# Designing a helical minibinder against a MarR family regulator

The target is a MarR family transcriptional regulator from Alphaproteobacteria. Its binding site is mostly helical, mixing aromatic side chains with acidic and basic ones.

Target sequence, possibly one domain of the protein: MINADILSLMGHTAMGTRLKRAGQMMQAAAQKWLEAQGCDLPSAQMPVIAALSFHGARTTGELAETLGIAQPGVSRLIAGMEKAGWVRSKADETDKRIRLITLSDAGAELAAKAERDYWPVIGRAVEQITTGLEGDFLAQLETLELRLSAGALDQALKEETLS

Starting binder, 83 residues: GLTERFVEAARRFVRNSGDPGLKERFLRLAEELKAQFEDPAKRKEHERIAMRAYFRLLQYGGTPRLEEELARFRAELRALAAQ

Structure prediction before any mutation:
Amino acid sequence: MINADILSLMGHTAMGTRLKRAGQMMQAAAQKWLEAQGCDLPSAQMPVIAALSFHGARTTGELAETLGIAQPGVSRLIAGMEKAGWVRSKADETDKRIRLITLSDAGAELAAKAERDYWPVIGRAVEQITTGLEGDFLAQLETLELRLSAGALDQALKEETLS
Amino acid sequence: GLTERFVEAARRFVRNSGDPGLKERFLRLAEELKAQFEDPAKRKEHERIAMRAYFRLLQYGGTPRLEEELARFRAELRALAAQ
């Protein structure tokens, strides 16, 4: 439904907007498929399930670090997931002001189902549609994210302005 | 050694995904191997390798590509240990 629009004609100038659009399209397709499988979880919450399943109990700060998103966003995700019954929070045994987040029994069951039935299928489907692109797109995306986190675009813009 | 046991635990877990005992063994061995590093940067890199392997091996656990991916996982673990 796209591809000949102004964004595609703008080249590198619109790359950020196009990446955002492609990401939203991928998330929407995965969400639609998950709903057809009977999974109620919003796809934005799936990374929290994955992180807690792998690490066990985590604070919101540790989740923020693991997920690469800001702590207020993690807190909002956790609040919604707790209300929906996917996670629990409890006071840390040594410092009762620290809240540890864990999967509920339902969250753990969902994680096991995702490991078996959801994540492998989504991963293979995404790999299939990215096969045949020049180079390894997943590796390229990882590299781009590292460069952006190190301020590489900020620096490149500064250099262009000074020349 | 511990690396080989960790890789084998990963194989068994991903071939029988959803089995909580096999997952527990995989995660326990990941922690045991991580604990052998004193350097926090190496512990963090071990976690990244283990997490990447967890998702990637699950993707291929029922396919012929699994052994290739396990070989990559083993190589990453050995390279980190050799630093």
């Amino acid at each position: 439904m796209i591809n000949a629009d102004i964004l595609s004609l703008m080249g590198h100038t619109a790359m950020g907007t196009r990446l955002k659009r492609a990401g939203q399209m991928m998330q929407a397709a995965a969400q639609k498929w998950l709903e057809a499988q009977g999974c109620d979880l919003p796809s934005a919450q799936m990374p929290v399930i994955a992180a807690l399943s792998f690490h066990g109990a985590r604070t919101t700060g540790e989740l923020a670090e693991t997920l690469g998103i800001a702590q207020p966003g993690v807190s909002r995700l956790i609040a919604g997931m707790e209300k929906a019954g996917w996670v629990r929070s409890k006071a840390d045994e040594t410092d009762k002001r620290i809240r540890l987040i864990t999967l509920s029994d339902a969250g753990a069951e969902l994680a096991a189902k995702a490991e078996r039935d959801y994540w492998p299928v989504i991963g293979r489907a995404v790999e299939q549609i990215t096969t045949g692109l020049e180079g390894d797109f997943l590796a390229q995306l990882e590299t781009l994210e590292l460069r952006l986190s190190a301020g590489a675009l900020d620096q490149a813009l500064k250099e262009e302005t000074l020349s | 050694g511990l690396t080989e046991r960790f890789v084998e635990a990963a194989r068994r877990f991903v071939r029988n995904s959803g089995d909580p005992g096999l997952k527990e063994r995989f995660l326990r061995l990941a922690e045991e191997l991580k604990a052998q590093f004193e350097d926090p940067a190496k512990r963090k890199e071990h976690e990244r390798i283990a997490m990447r392997a967890y998702f990637r091996l699950l993707q291929y656990g029922g396919t012929p590509r699994l052994e290739e991916e396990l070989a990559r996982f083993r190589a990453e673990l050995r390279a980190l240990a050799a630093q």

Each candidate is compared with the parent sequence, the best design up to that point. All structures and binding effects are computed, not measured, and may be mistaken.

## 1. L27Y

L27Y is predicted to bind worse. In binder helix 2, tyrosine rests against target F54 just as leucine does, while binder K23 loses its packing against target E115. The larger ring appears to add nothing useful.

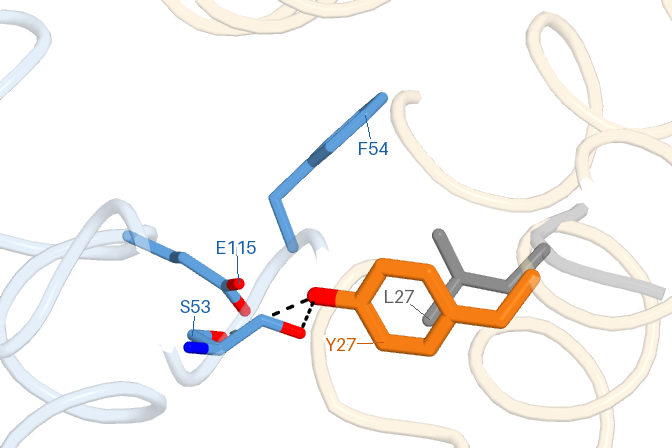
L27Y near target S53, F54 and E115, with the old side chain gray, the new one orange and target residues blue. These views use one predicted model apiece and draw its polar contacts as dashes; the discussion ignores those that don't recur across predictions.

## 2. K23A/A50M/Y54R

Predicted affinity decreases sharply with K23A/A50M/Y54R, and no reliable complex emerges. In the parent sequence, K23 and Y54 both engage target S53 and E115, while binder A50 grazes target F54. Disrupting that polar network is a plausible cause, though the mutations cannot be separated.

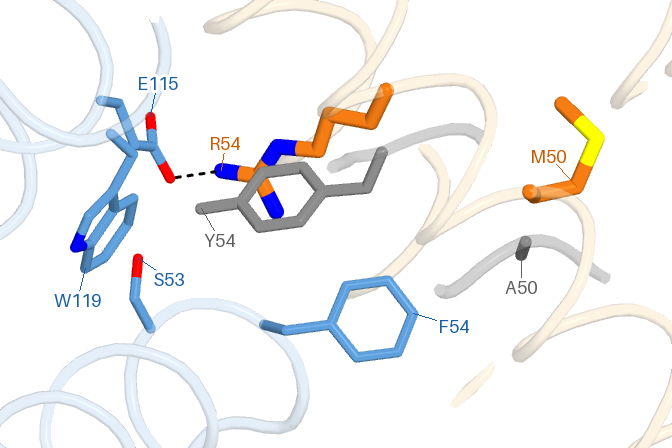
Y54R and A50M with target S53, F54, E115 and W119.

## 3. L27R/G61H

L27R/G61H scores above the parent sequence and replaces it. Arginine trades leucine's packing on target F54 for hydrogen bonds to the backbone of target S53 and F54, and lies against target G56. Loop residue H61 makes no lasting contact. Salt bridges also form from binder E47 to target R58 and from binder R52 to target E142. Arginine's long reach to the backbone may explain the gain, but it is not tested alone.

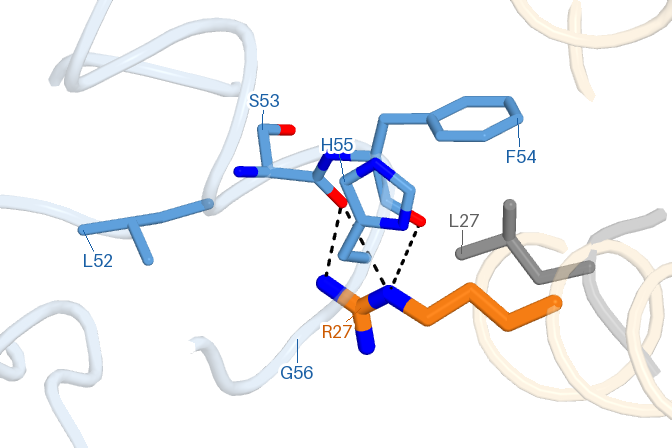
L27R beside target S53, F54, H55 and G56.

## 4. A30V

The predicted effect of A30V is negative. Valine in helix 2 only brushes target F54, which alanine does not reach. Meanwhile binder A50 loses target F54, binder Y54 loses target W119, and binder E47 exchanges target R58 for H55. The added bulk may shift the neighboring contacts.

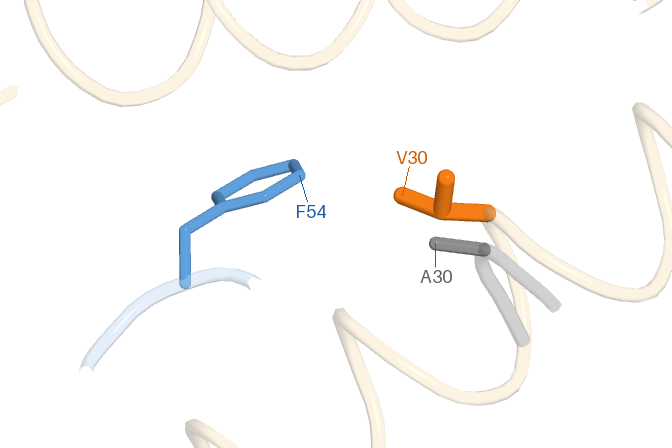
A30V next to target F54.

## 5. M51L/Q59Y

M51L/Q59Y is expected to reduce affinity greatly. In helix 3, leucine keeps methionine's contact with target F54 but not T66. Tyrosine lies against target W119, P120 and G123, giving up the hydrogen bonds from Q59 to target G123, R124 and E127. Extra packing seems a poor substitute for those bonds, although M51L may share the cost.

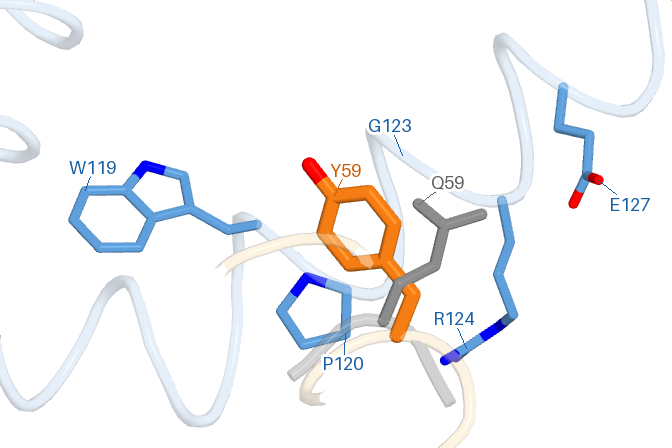
Q59Y with target W119, P120, G123, R124 and E127.

## 6. K23R/M51R/L58A

K23R/M51R/L58A scores far below the parent sequence, with no dependable binding pose. Arginine preserves the charge that K23 offers target E115, but it also puts a charge where M51 packs against target F54 and T66. Alanine shortens the side chain at binder position 58, which rests on target E115. Any of these could be responsible.

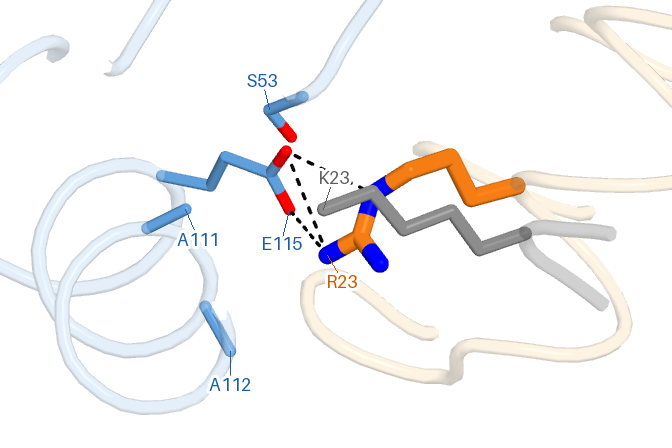
K23R near target S53, A111, A112 and E115.

## 7. S17L/A30V/E76Q

Predicted affinity increases with S17L/A30V/E76Q, which becomes the parent sequence. Loop residue L17 packs against target R116, which serine only grazes, probably using the arginine's nonpolar stem. V30 now sits firmly on target F54, and Q76 stays off the interface. Binder R56 gains a salt bridge to target E127, while binder E47 loses its bridge to target R58. Since A30V alone scores lower, its companions likely supply the gain or change how valine fits.

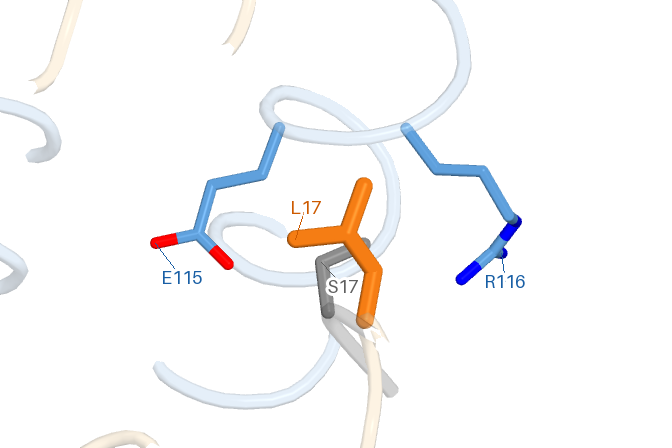
S17L beside target E115 and R116.

## 8. Y54H

Y54H is predicted to bind worse. Histidine still touches target F54, but loses tyrosine's hydrogen bonds to target S53 and E115 and its packing on E115. The shorter side chain probably cannot span these two parts of the site.

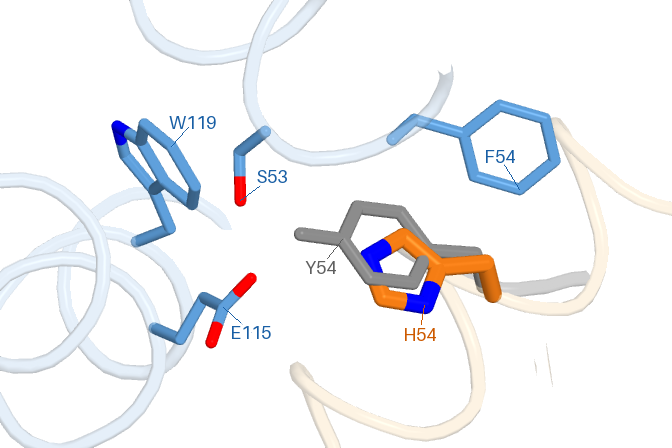
Y54H among target S53, F54, E115 and W119.

## 9. R78E

R78E has a positive predicted effect and is carried forward. Neither residue at this helix 4 position contacts the target, and binder H61 loses packing on target R116. The contacts do not explain the gain.

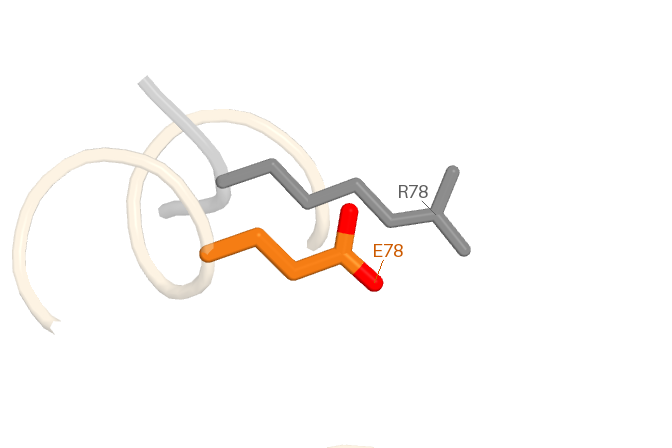
R78E, with no target residue close enough to draw.

## 10. F13R/G18R/K44R

F13R/G18R/K44R is expected to reduce affinity. In helix 1, R13 turns a glancing contact with target E115 into a salt bridge. However, R18 brings a positive charge against target R116, where glycine makes no contact. R44, like lysine, hardly reaches target E65. Binder R27 and Y54 both lose hydrogen bonds to target S53, and these losses and the repulsion may outweigh the new bridge.

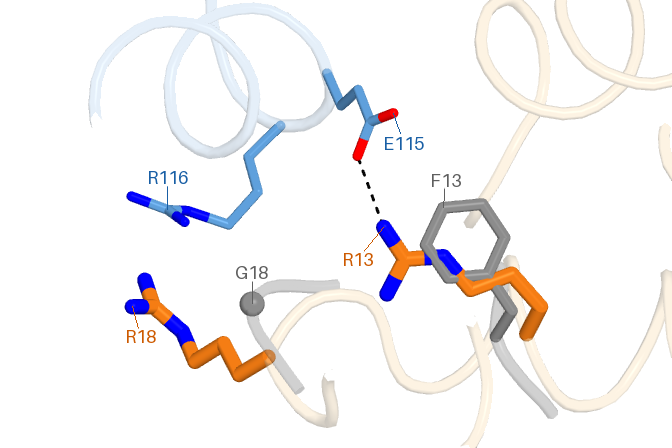
F13R and G18R near target E115 and R116.

## 11. G1S/L33F

G1S/L33F leaves predicted affinity essentially unchanged and is not kept. Neither the binder's first residue nor position 33 in helix 2 holds a contact with the target, before or after.

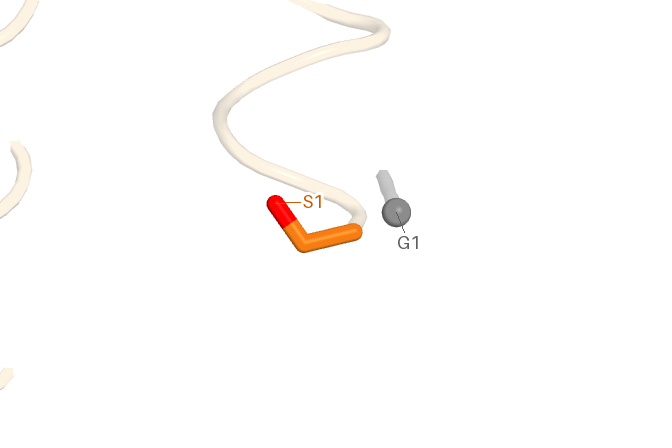
G1S, with no target residue within drawing range.

## 12. R52Q/L58K/Q59E

R52Q/L58K/Q59E is predicted to bind far worse, and the binder cannot be placed with confidence. These helix 3 mutations remove the charge that pairs with target E142, put lysine where leucine packs on target E115, and introduce an acid where glutamine bonds to target E127. Each is a plausible liability.

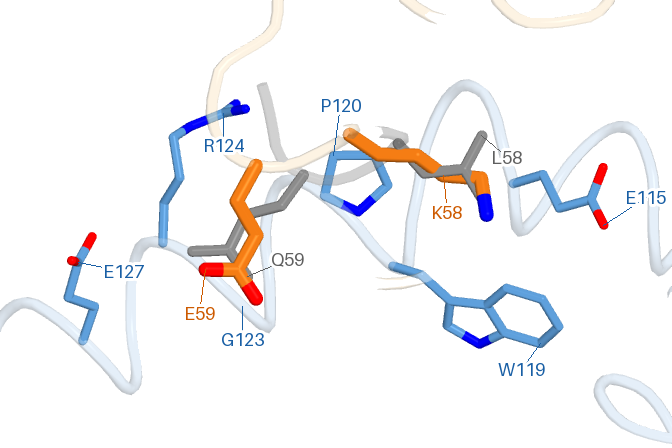
Q59E and L58K with target E115, W119, G123, R124 and E127.

## 13. L33F/F37E/E68A

L33F/F37E/E68A is expected to enhance affinity and becomes the parent sequence. None of these positions contacts the target, before or after. Binder E47 regains its salt bridge to target R58 and binder H61 returns to target R116, although binder K34 now lies near the like-charged target R58. The benefit is presumably indirect, and L33F shows none when paired with G1S.

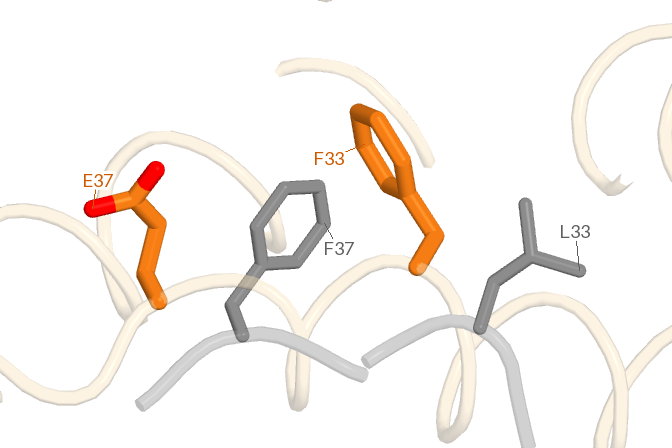
L33F and F37E, with no target residue near enough to show.

## 14. E47K

Predicted affinity decreases steeply with E47K. Lysine in helix 3 still packs on target H55 but cannot form glutamate's salt bridge with target R58. Binder K23, F26 and R27 also lose contacts with target S53 and F54, suggesting that the charge reversal unsettles this whole side of the interface.

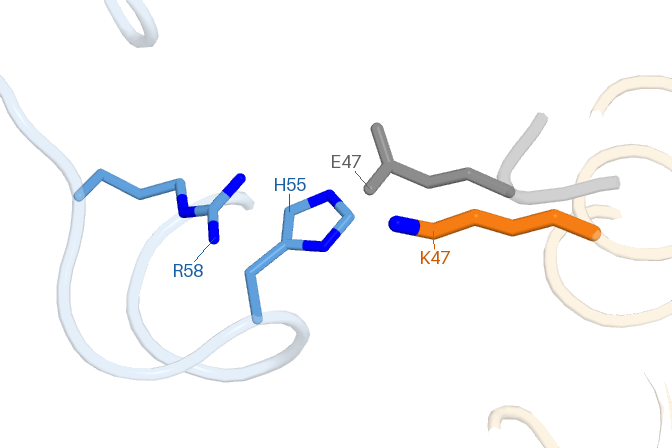
E47K beside target H55 and R58.

## 15. R27N/F55Y/Q59E

R27N/F55Y/Q59E has a strongly negative predicted effect. Asparagine loses arginine's hold on the target from S53 to G56. Y55 stays on target W119 and hydrogen bonds to the backbone of target A50, where phenylalanine packs. E59 keeps backbone hydrogen bonds with target R124, but faces target E127 with a like charge instead of bonding to it. The short asparagine and the opposed acids are both likely costs.

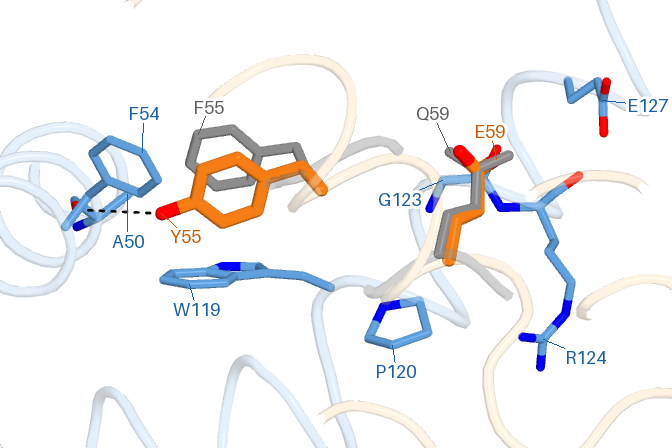
Q59E and F55Y with target A50, W119, G123, R124 and E127.

## 16. E47N/F55W

E47N/F55W scores far below the parent sequence. Asparagine loses glutamate's contacts with target H55 and R58. Tryptophan touches the same target residues as phenylalanine, A50 and W119, while binder L17, K23 and F26 lose packing. The missing acid, the larger ring or both could be responsible.

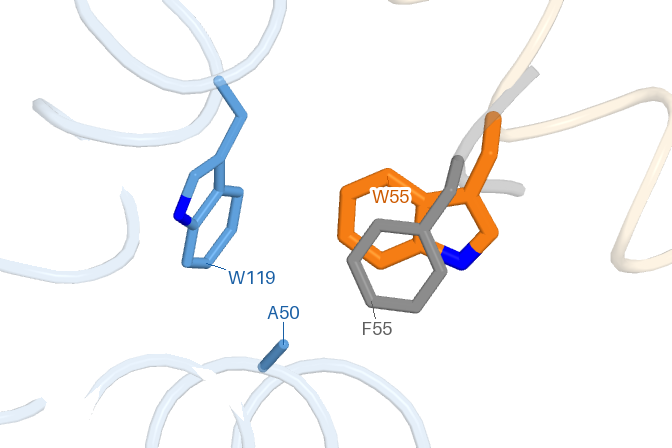
F55W against target A50 and W119.

## 17. F26L/E47S/R65Q

F26L/E47S/R65Q is predicted to bind worse. Leucine gives up phenylalanine's packing on target F54. Serine merely skims target F54 and H55, with no bridge to target R58, and glutamine in helix 4 drops arginine's salt bridge to target E127. Each mutation removes an interaction, so the cost may be shared.

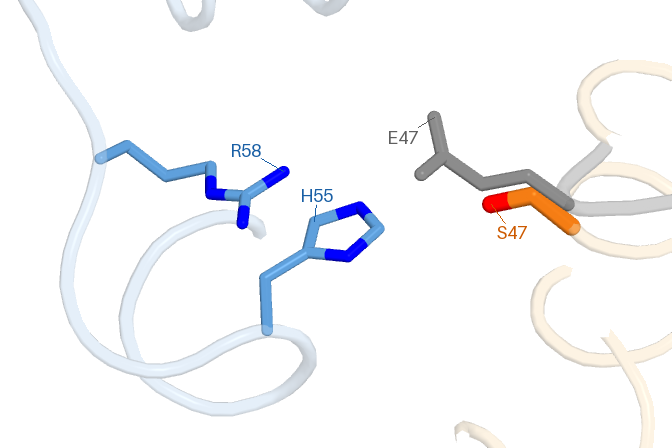
E47S near target H55 and R58.

## 18. L58M

L58M is expected to reduce affinity substantially. Methionine extends leucine's contact with target E115 to W119 and P120. Yet binder V30 leaves target F54, binder K23 stops packing on target S53, and binder R56 loses its bridge to target E127. The longer side chain may disturb how the binder sits, despite touching more locally.

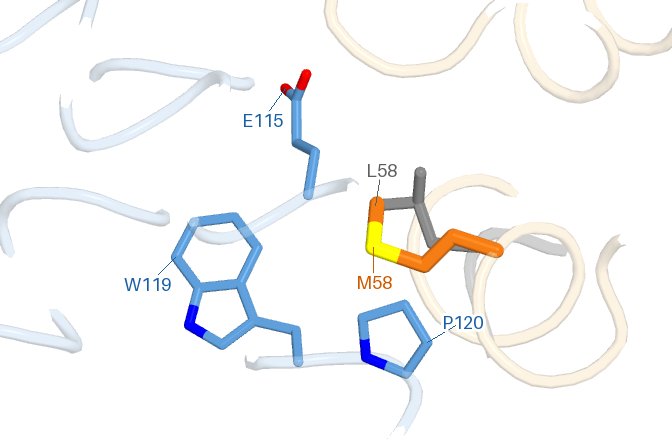
L58M with target E115, W119 and P120.

## The best design and what the predictions favor

Candidate 13 is the best overall. It carries S17L/L27R/A30V/L33F/F37E/G61H/E68A/E76Q/R78E, scores far above the starting binder and has a confidently modelled interface.

Final sequence: GLTERFVEAARRFVRNLGDPGLKERFRRLVEEFKAQEEDPAKRKEHERIAMRAYFRLLQYHGTPRLEAELARFRAQLEALAAQ

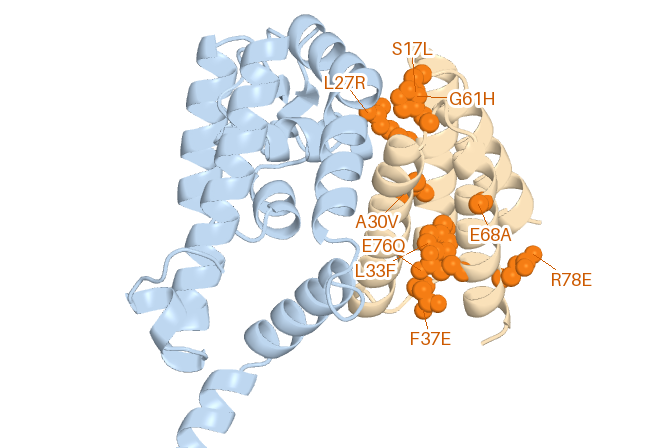
The final complex, with the target pale blue, the binder pale orange and side chains that differ from the start as orange spheres.

The predictions favor nonpolar cover for target F54, supplied by binder F26, V30, A50, M51 and Y54. Tyrosine at binder position 54 also links target S53 and E115, alongside binder K23. Nearby, the best design uses phenylalanine at 55 against target W119, leucine at 58 against target E115 and leucine at 17 against target R116.

Polar partners surround this packing. The favored binder has arginine at 27 to reach the target backbone, glutamate at 47 facing target R58, and neutral glutamine at 59 bonding to target G123, R124 and E127. Binder R52, R56 and R65 pair with target E142 or E127. Apart from E47, support for these polar choices comes from combined mutations.

The predictions argue against lysine at binder position 47, histidine at 54, methionine at 58 and tyrosine at 27. Less directly, they discourage like charges beside target R116 or E127, and larger side chains that add local contacts while displacing established ones.